Biochemist: A tyrosine, with its broad ring and polar tip, stands out from a helix at this site. The target is a four helix bundle protein from Bacteroidota: MVTIKNFEDLAIWRMSREIVNQFYRDFRKCRDFGFRDQATRAGISIMNNISEGFCRGSDAEFRQFLDISKGSAGEVKNMYYIAEDQEYISGSEALLRRNKLQQLINSLSKFIKYLKSNNR

The starting design is a 64-residue minibinder: VSLTFDEIVESFGGDELKALKYLVYEYGLPGFDMEDTDEEILEKFKERKDEIKEYVKNKIRYKV

Backbone model:
């Protein structure tokens, strides 16, 4: 049975990487250091939990880490409302970012269900 | 080394749907939605068979 050998090949990891990179671009010049620090920790947590969960080697552990990653994705989505309201990012950009975060949240939820019920 | 779609299906015991769900949920296939039902996955594959096989051949690397 073919399996993904590297977390870099996972669709959810690639989606999270794009989101983290976009986050850094959006807030590179933001002087609200408290906001940026908290958002940065949440964004990095999305990617870290996907890769760490993958490397644990059991699907049960992987699902636990993916659930944590999903929570961090929700935190970042929420912070894009804050960023919009404080005008750190335009409303149209904030909407695109929140939609991308929602897409990742949905994909994480489906992947967790897939791991529980189907392959592993 | 890359694998063809047919080689991936063989690795799942010839179960085409199981291979497609692996590709959709784990790897990601363009035009497929994580919310697609099994029937929708099969229908989309039937309509785009050659395109998907070419995508898999070009984009998926499997190391032996």
């Amino acid at each position: 049975m073919v399996t993904i050998k590297n977390f870099e090949d996972l669709a959810i990891w690639r989606m999270s990487r794009e989101i983290v990179n976009q986050f850094y671009r959006d807030f590179r010049k933001c002087r609200d250091f408290g906001f940026r620090d908290q958002a940065t920790r949440a964004g990095i947590s999305i990617m870290n939990n996907i890769s760490e969960g993958f490397c644990r080697g059991s699907d049960a552990e992987f699902r636990q880490f993916l659930d944590i990653s999903k929570g961090s994705a929700g935190e970042v989505k929420n912070m894009y409302y804050i960023a919009e309201d404080q005008e750190y990012i335009s409303g149209s950009e904030a909407l695109l970012r929140r939609n991308k975060l929602q897409q990742l949240i949905n994909s994480l939820s489906k992947f967790i269900k897939y791991l529980k019920s189907n392959n592993r | 080394v890359s694998l063809t779609f047919d080689e991936i299906v063989e690795s799942f015991g010839g179960d085409e749907l199981k291979a497609l769900k692996y590709l959709v949920y784990e790897y990601g296939l363009p035009g497929f939605d994580m919310e697609d039902t099994d029937e929708e996955i099969l229908e989309k594959f039937k309509e785009r068979k050659d395109e998907i096989k070419e995508y898999v051949k070009n984009k998926i690397r499997y190391k032996v």

Structural biologist: That is the target's Tyr114, near Phe111. Every structure and every effect on binding here is predicted, not measured. Substitutions are always in the binder, and each mutant is compared with the template, the best design so far.

Biochemist: Take Tyr22Leu with Glu26Tyr. What do the original residues touch?

Structural biologist: Tyr22 rests on target Val2, Thr3 and Ile4. Glu26 meets target Ile4, Phe111 and Tyr114, hydrogen-bonds to Tyr114, pairs with Arg120 and makes a backbone hydrogen bond with Ala11. The mutant is predicted to bind worse, with no reliable placement. Leucine may cover too little, or the new tyrosine may crowd its neighbors.

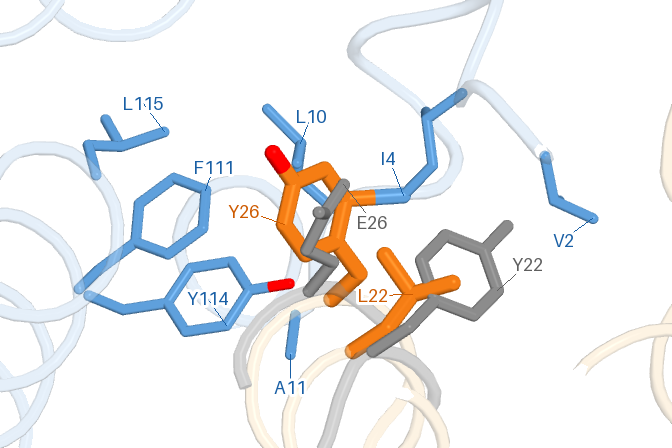
Glu26Tyr and Tyr22Leu near target Ile4, Phe111 and Tyr114, with old side chains gray, new ones orange and target residues blue. Here and below, any dashes link polar atoms that lie close in one sampled model; the text follows the consensus of the predictions, so the two can differ.

Biochemist: What about Lys18Glu with Tyr25Met?

Structural biologist: Both sit in the binder's second helix, Lys18 grazing target Asn118 and Asn119, and Tyr25 lying against Tyr114. Predicted binding is worse, and the pose is uncertain. Flexible methionine may be a poor stand-in for a ring, though the charge reversal could also matter.

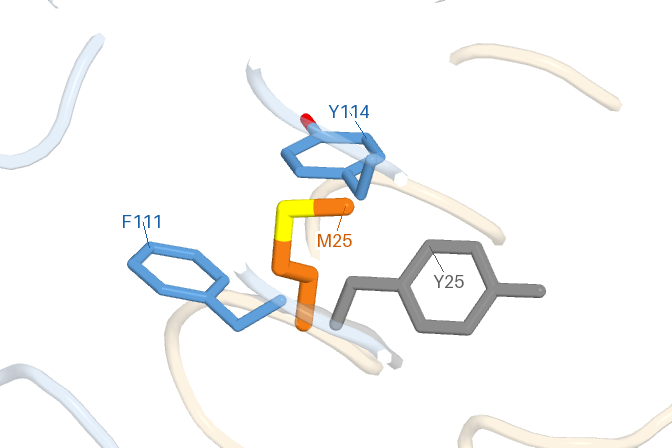
Tyr25Met, overlaid on the template's pose, beside target Phe111 and Tyr114.

Biochemist: And Lys18Leu with Tyr25Ile, at those same contacts?

Structural biologist: This pair is also predicted to bind worse, without a dependable pose. Both replacements are hydrophobic, which suggests that greasiness alone is insufficient beside target Tyr114.

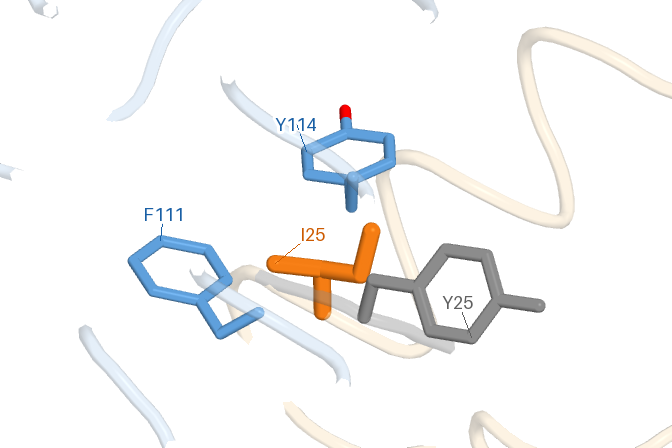
Tyr25Ile, overlaid on the template's pose, with target Phe111 and Tyr114.

Biochemist: How does Tyr25Asp with Glu35Trp fare?

Structural biologist: Besides Tyr25's contact with target Tyr114, this involves Glu35, a loop residue against target Lys110. The prediction is worse binding, with no clear arrangement. Aspartate would put a charge by an aromatic surface, while tryptophan removes an acid near a lysine.

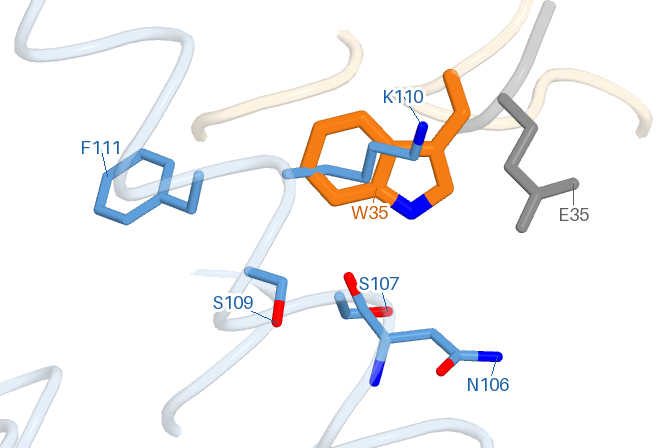
Glu35Trp, overlaid on the template's pose, near target Asn106, Ser107 and Lys110.

Biochemist: Consider Ile8Leu with Tyr25Ala.

Structural biologist: Ile8, in the first helix, only brushes target Val2, while Tyr25 meets Tyr114. The mutant is expected to bind worse, and its position is unresolved. Since leucine resembles isoleucine, I suspect the missing ring, although no mutant changes Tyr25 alone.

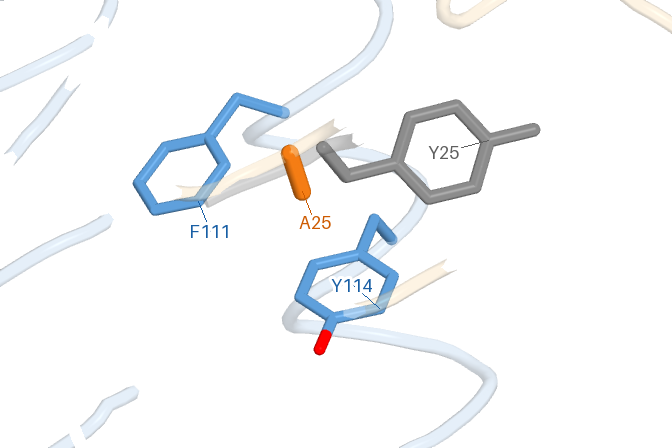
Tyr25Ala, overlaid on the template's pose, facing target Phe111 and Tyr114.

Biochemist: What happens with Lys21Ser and Tyr22Thr?

Structural biologist: Lys21 skims target Tyr114, and Tyr22 covers target Val2 through Ile4. Binding is predicted to be worse, with no trustworthy pose. Threonine, like leucine earlier, may be too short to span that stretch. The starting design remains the template.

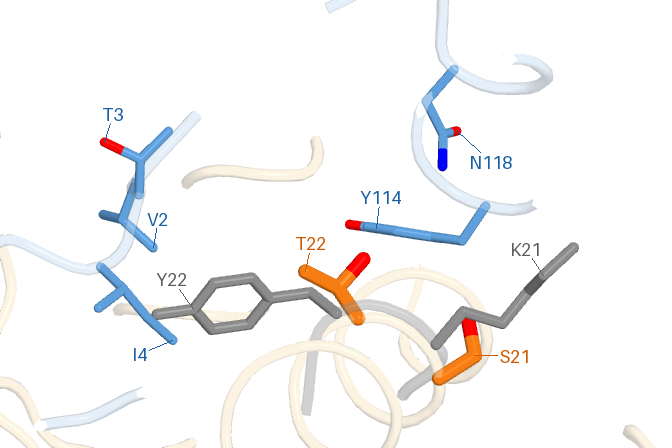
Tyr22Thr and Lys21Ser with target Val2, Thr3, Ile4 and Tyr114.

Biochemist: What of Phe12Ala with Met34Phe?

Structural biologist: Phe12, in the first helix, touches target Met1, and Met34 reaches from a loop to target Ser107, Lys110 and Phe111. This mutant is predicted to bind better and becomes the template. Phe34 keeps those partners and adds target Ala11 and Ile12. Ala12 still touches Met1, which the binder's Tyr22 now reaches too. The ring at 34 plausibly fills the space between target helices more fully, but either substitution could contribute.

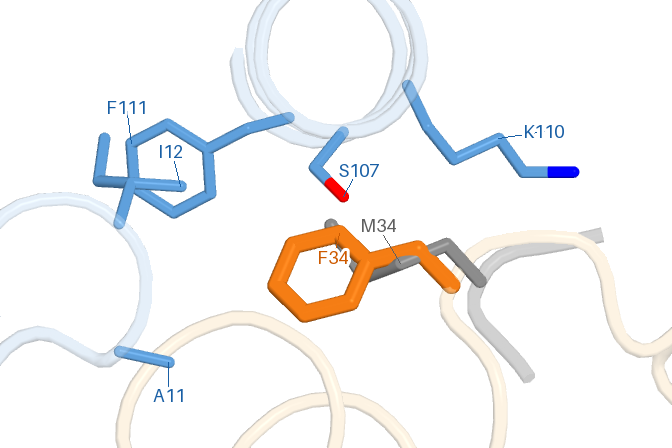
Met34Phe among target Ala11, Ile12, Ser107, Lys110 and Phe111.

Biochemist: Then Tyr27Gln with Phe34Ala?

Structural biologist: Tyr27 lies on target Ile4 and Asp9, and its backbone hydrogen-bonds to Arg14. Phe34 has the contacts just described. The mutant is predicted to bind far worse, with no credible placement. Removing both rings probably strips away too much packing.

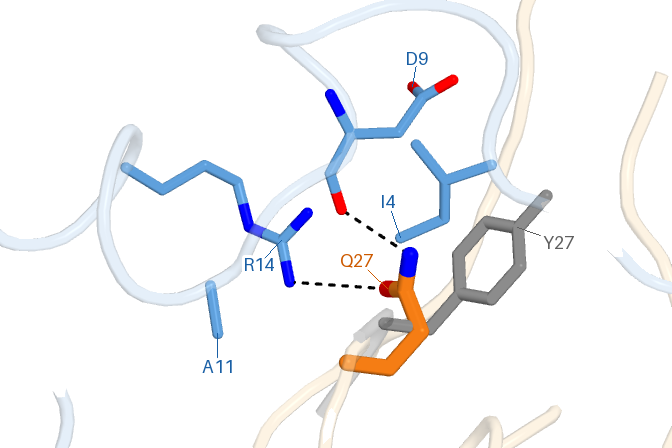
Tyr27Gln beside target Ile4, Asp9, Ala11 and Arg14.

Biochemist: How about Glu26Val with Tyr27Arg?

Structural biologist: In this template Glu26 touches target Ile4 and Tyr114 and keeps its bonds to Ala11, Tyr114 and Arg120. Tyr27 is as before. Modelled binding is worse. Val26 retains the backbone bond and touches target Phe111, but gives up the side-chain bonds. Arg27 keeps the old contacts and adds a salt bridge to target Asp9. Meanwhile the binder's Tyr22 loses target Thr3, and Phe34 loses target Ala11 and Ile12. The new charge pair apparently cannot make up for the losses.

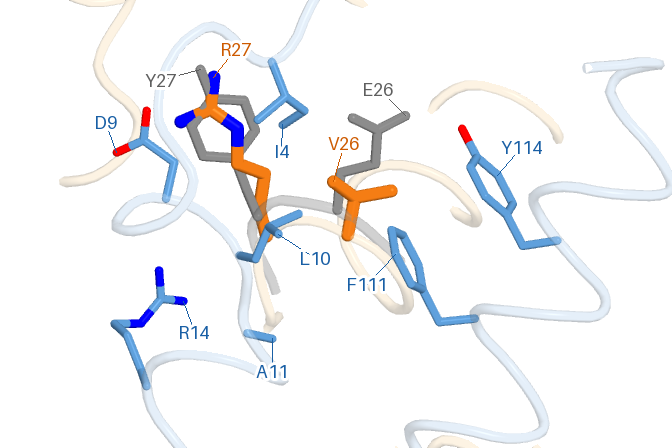
Glu26Val and Tyr27Arg with target Ile4, Asp9, Arg14, Phe111 and Tyr114.

Biochemist: What do Gly28Glu and Lys63Met do?

Structural biologist: Both are loop positions with glancing contacts, Gly28 to target Ala11 and Arg14, Lys63 to target Lys5. The prediction is far worse binding and no settled pose. Such light contacts do not explain the drop.

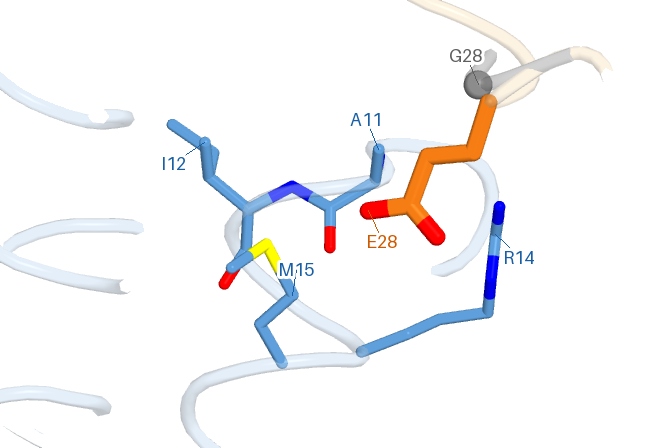
Gly28Glu, overlaid on the template's pose, near target Ala11, Arg14 and Met15.

Biochemist: And Lys18Pro with Tyr27Asn?

Structural biologist: Lys18 now rests on target Asn119 and hydrogen-bonds to it through the backbone, while Tyr27 meets target Ile4, Asp9 and Arg14. This one is expected to bind far worse, and cannot be placed reliably. Proline may distort the second helix, and asparagine offers much less surface than tyrosine.

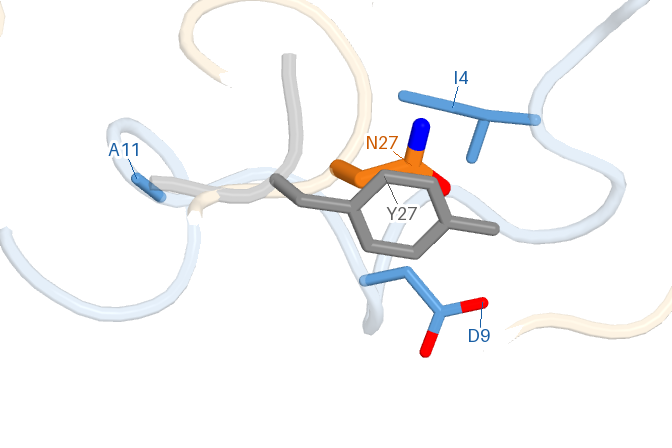
Tyr27Asn next to target Ile4, Asp9 and Ala11.

Biochemist: Take Ala19Glu with Glu35Leu.

Structural biologist: Ala19, in the second helix, just reaches target Met1, and Glu35 now only skims target Asn106 and Lys110. Predicted binding is far worse, with the pose in doubt. The contacts offer little explanation, though glutamate might not fit where alanine does.

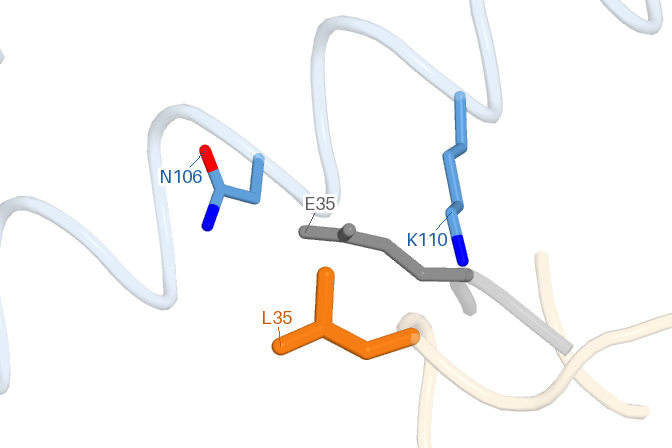
Glu35Leu near target Asn106 and Lys110.

Biochemist: What about Glu26Ala with Gly28Leu?

Structural biologist: Glu26 has its contact with target Ile4 and its bonds to Ala11, Tyr114 and Arg120, while Gly28 grazes target Ala11 and Arg14. The mutant is predicted to bind far better and is the new template. Ala26 gives up the side-chain bonds, keeps the backbone bond to Ala11 and touches target Phe111. Leu28 still makes only light contact.

The neighbors shift, too. The binder's Lys18 and Lys21 engage target Tyr114, and Tyr22 hydrogen-bonds to the backbone of target Ile4. Tyr22 loses target Val2, Tyr27 loses Ile4, and the binder's Ser11 loses a backbone bond to Met1. Perhaps a small residue at 26 lets the helix settle more snugly, but Leu28's share cannot be separated.

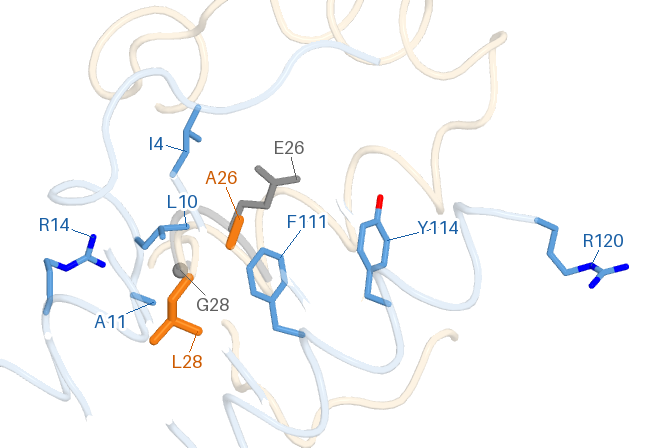
Glu26Ala and Gly28Leu with target Ala11, Arg14, Phe111, Tyr114 and Arg120.

Biochemist: How do Ser11Lys and Ala12Ile fare?

Structural biologist: Ser11 touches target Met1 and Val2 and hydrogen-bonds to Val2's backbone, while Ala12 touches Met1. Better binding is predicted, so this pair carries forward. The binder's Lys11 and Ile12 both lie against target Val2, as does its Tyr62. That hydrogen bond and several contacts with Met1 disappear, as do the binder's Ile8 contact with Val2 and Lys63's packing against target Lys5. Enclosing the valine with larger side chains may outweigh those losses.

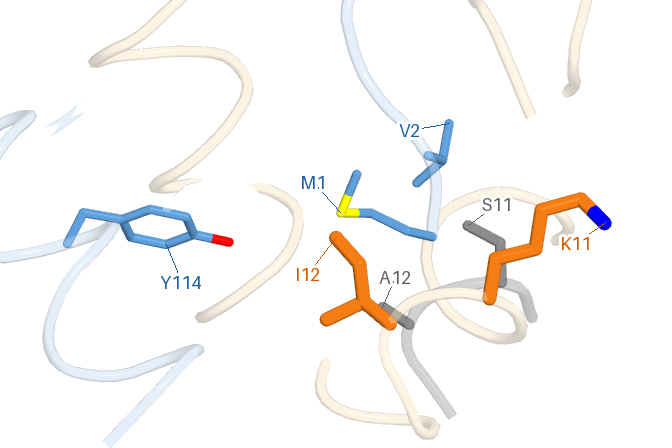
Ser11Lys and Ala12Ile with target Met1 and Val2.

Biochemist: Consider Lys18Ala with Tyr25Lys.

Structural biologist: Here Lys18 lies against target Tyr114, bonds to it through the backbone and hydrogen-bonds to Asn118. Tyr25 spans target Lys110, Phe111 and Tyr114. The mutant is predicted to bind far worse, with no convincing pose. Alanine cannot reach as far, and the new lysine would trade aromatic packing for a positive charge near Lys110.

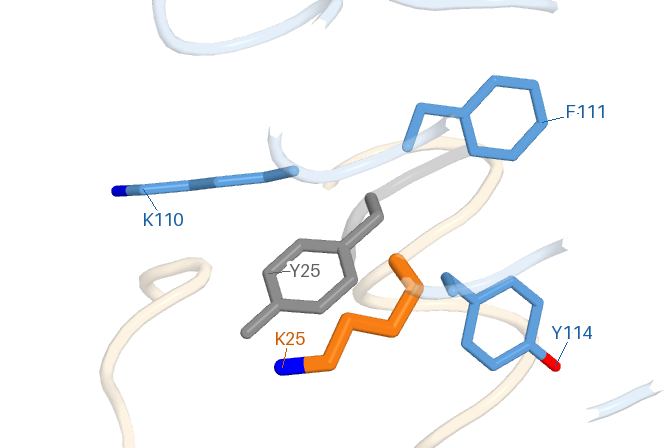
Tyr25Lys facing target Lys110, Phe111 and Tyr114.

Biochemist: What of Ala26Asn with Lys63Met?

Structural biologist: Ala26 touches target Phe111 and holds the backbone bond to Ala11. Lys63 now makes a backbone hydrogen bond with target Thr3. Computed binding is far worse, and the arrangement is uncertain. Asparagine may be too large or polar beside Phe111, but Lys63Met also appears in an earlier mutant with a large predicted drop, so it could be responsible.

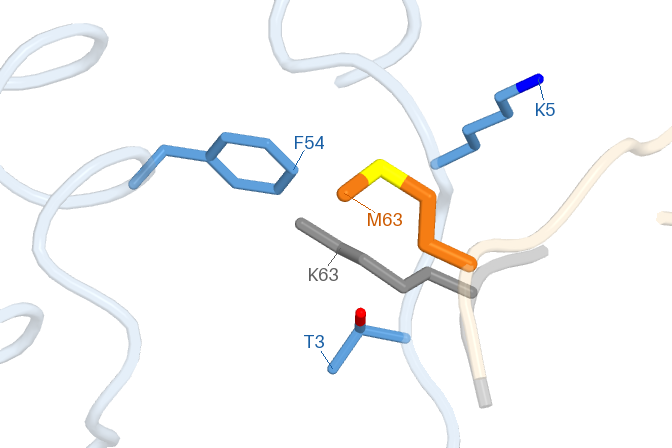
Lys63Met, overlaid on the template's pose, near target Thr3, Lys5 and Phe54.

Biochemist: And Lys18Met with Glu35Pro?

Structural biologist: Lys18 engages target Tyr114 and Asn118, while Glu35 lightly touches target Asn106. Far worse binding is predicted, again without a dependable pose. Methionine has the length but lacks lysine's hydrogen-bonding tip, and proline may reshape the loop next to the binder's Phe34.

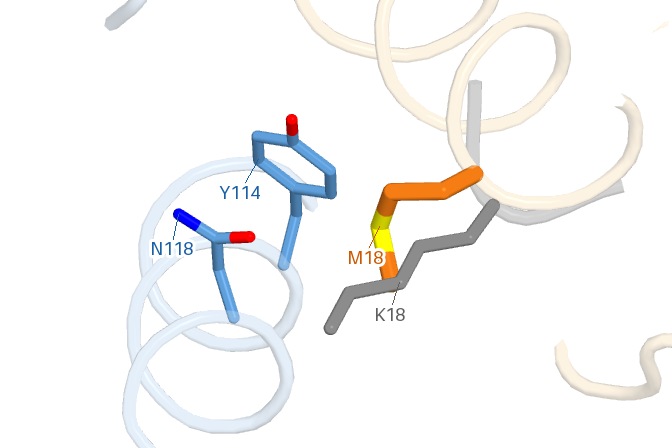
Lys18Met beside target Tyr114 and Asn118.

Biochemist: Which design comes out best overall?

Structural biologist: The one carrying Ser11Lys, Phe12Ile, Glu26Ala, Gly28Leu and Met34Phe. It is predicted to bind far better than the start, with a confidently modelled interface. Its sequence is: VSLTFDEIVEKIGGDELKALKYLVYAYLLPGFDFEDTDEEILEKFKERKDEIKEYVKNKIRYKV

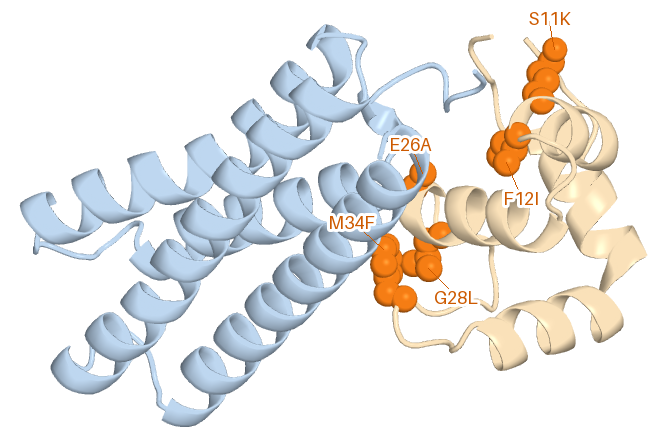
The final complex, with the target pale blue, the binder pale orange and side chains that differ from the start as orange spheres.

Biochemist: So what does this target want from a binder?

Structural biologist: The predictions favor aromatic rings along the binder's second helix and the following loop. Tyr22 links target Thr3 and Ile4 to Phe111 and Tyr114, Tyr25 covers target Lys110, Phe111 and Tyr114, Tyr27 lies on target Ile4 and Asp9, and Phe34 sits among target Ala11, Ser107 and Lys110.

They favor small Ala26, backbone-bonded to target Ala11, together with Leu28, and lysines at 18 and 21 against target Tyr114, with Lys18 also bonding to Asn118. The binder's Lys11, Ile12 and Tyr62 surround target Val2, while Arg61 and Lys63 pair their backbones with target Lys5 and Thr3.

They disfavor replacing the tyrosines, even to gain a salt bridge, putting tyrosine, valine or asparagine at 26, and changing Lys18, Glu35 or Lys63. Because every substitution comes with a partner, each of these preferences is an inference.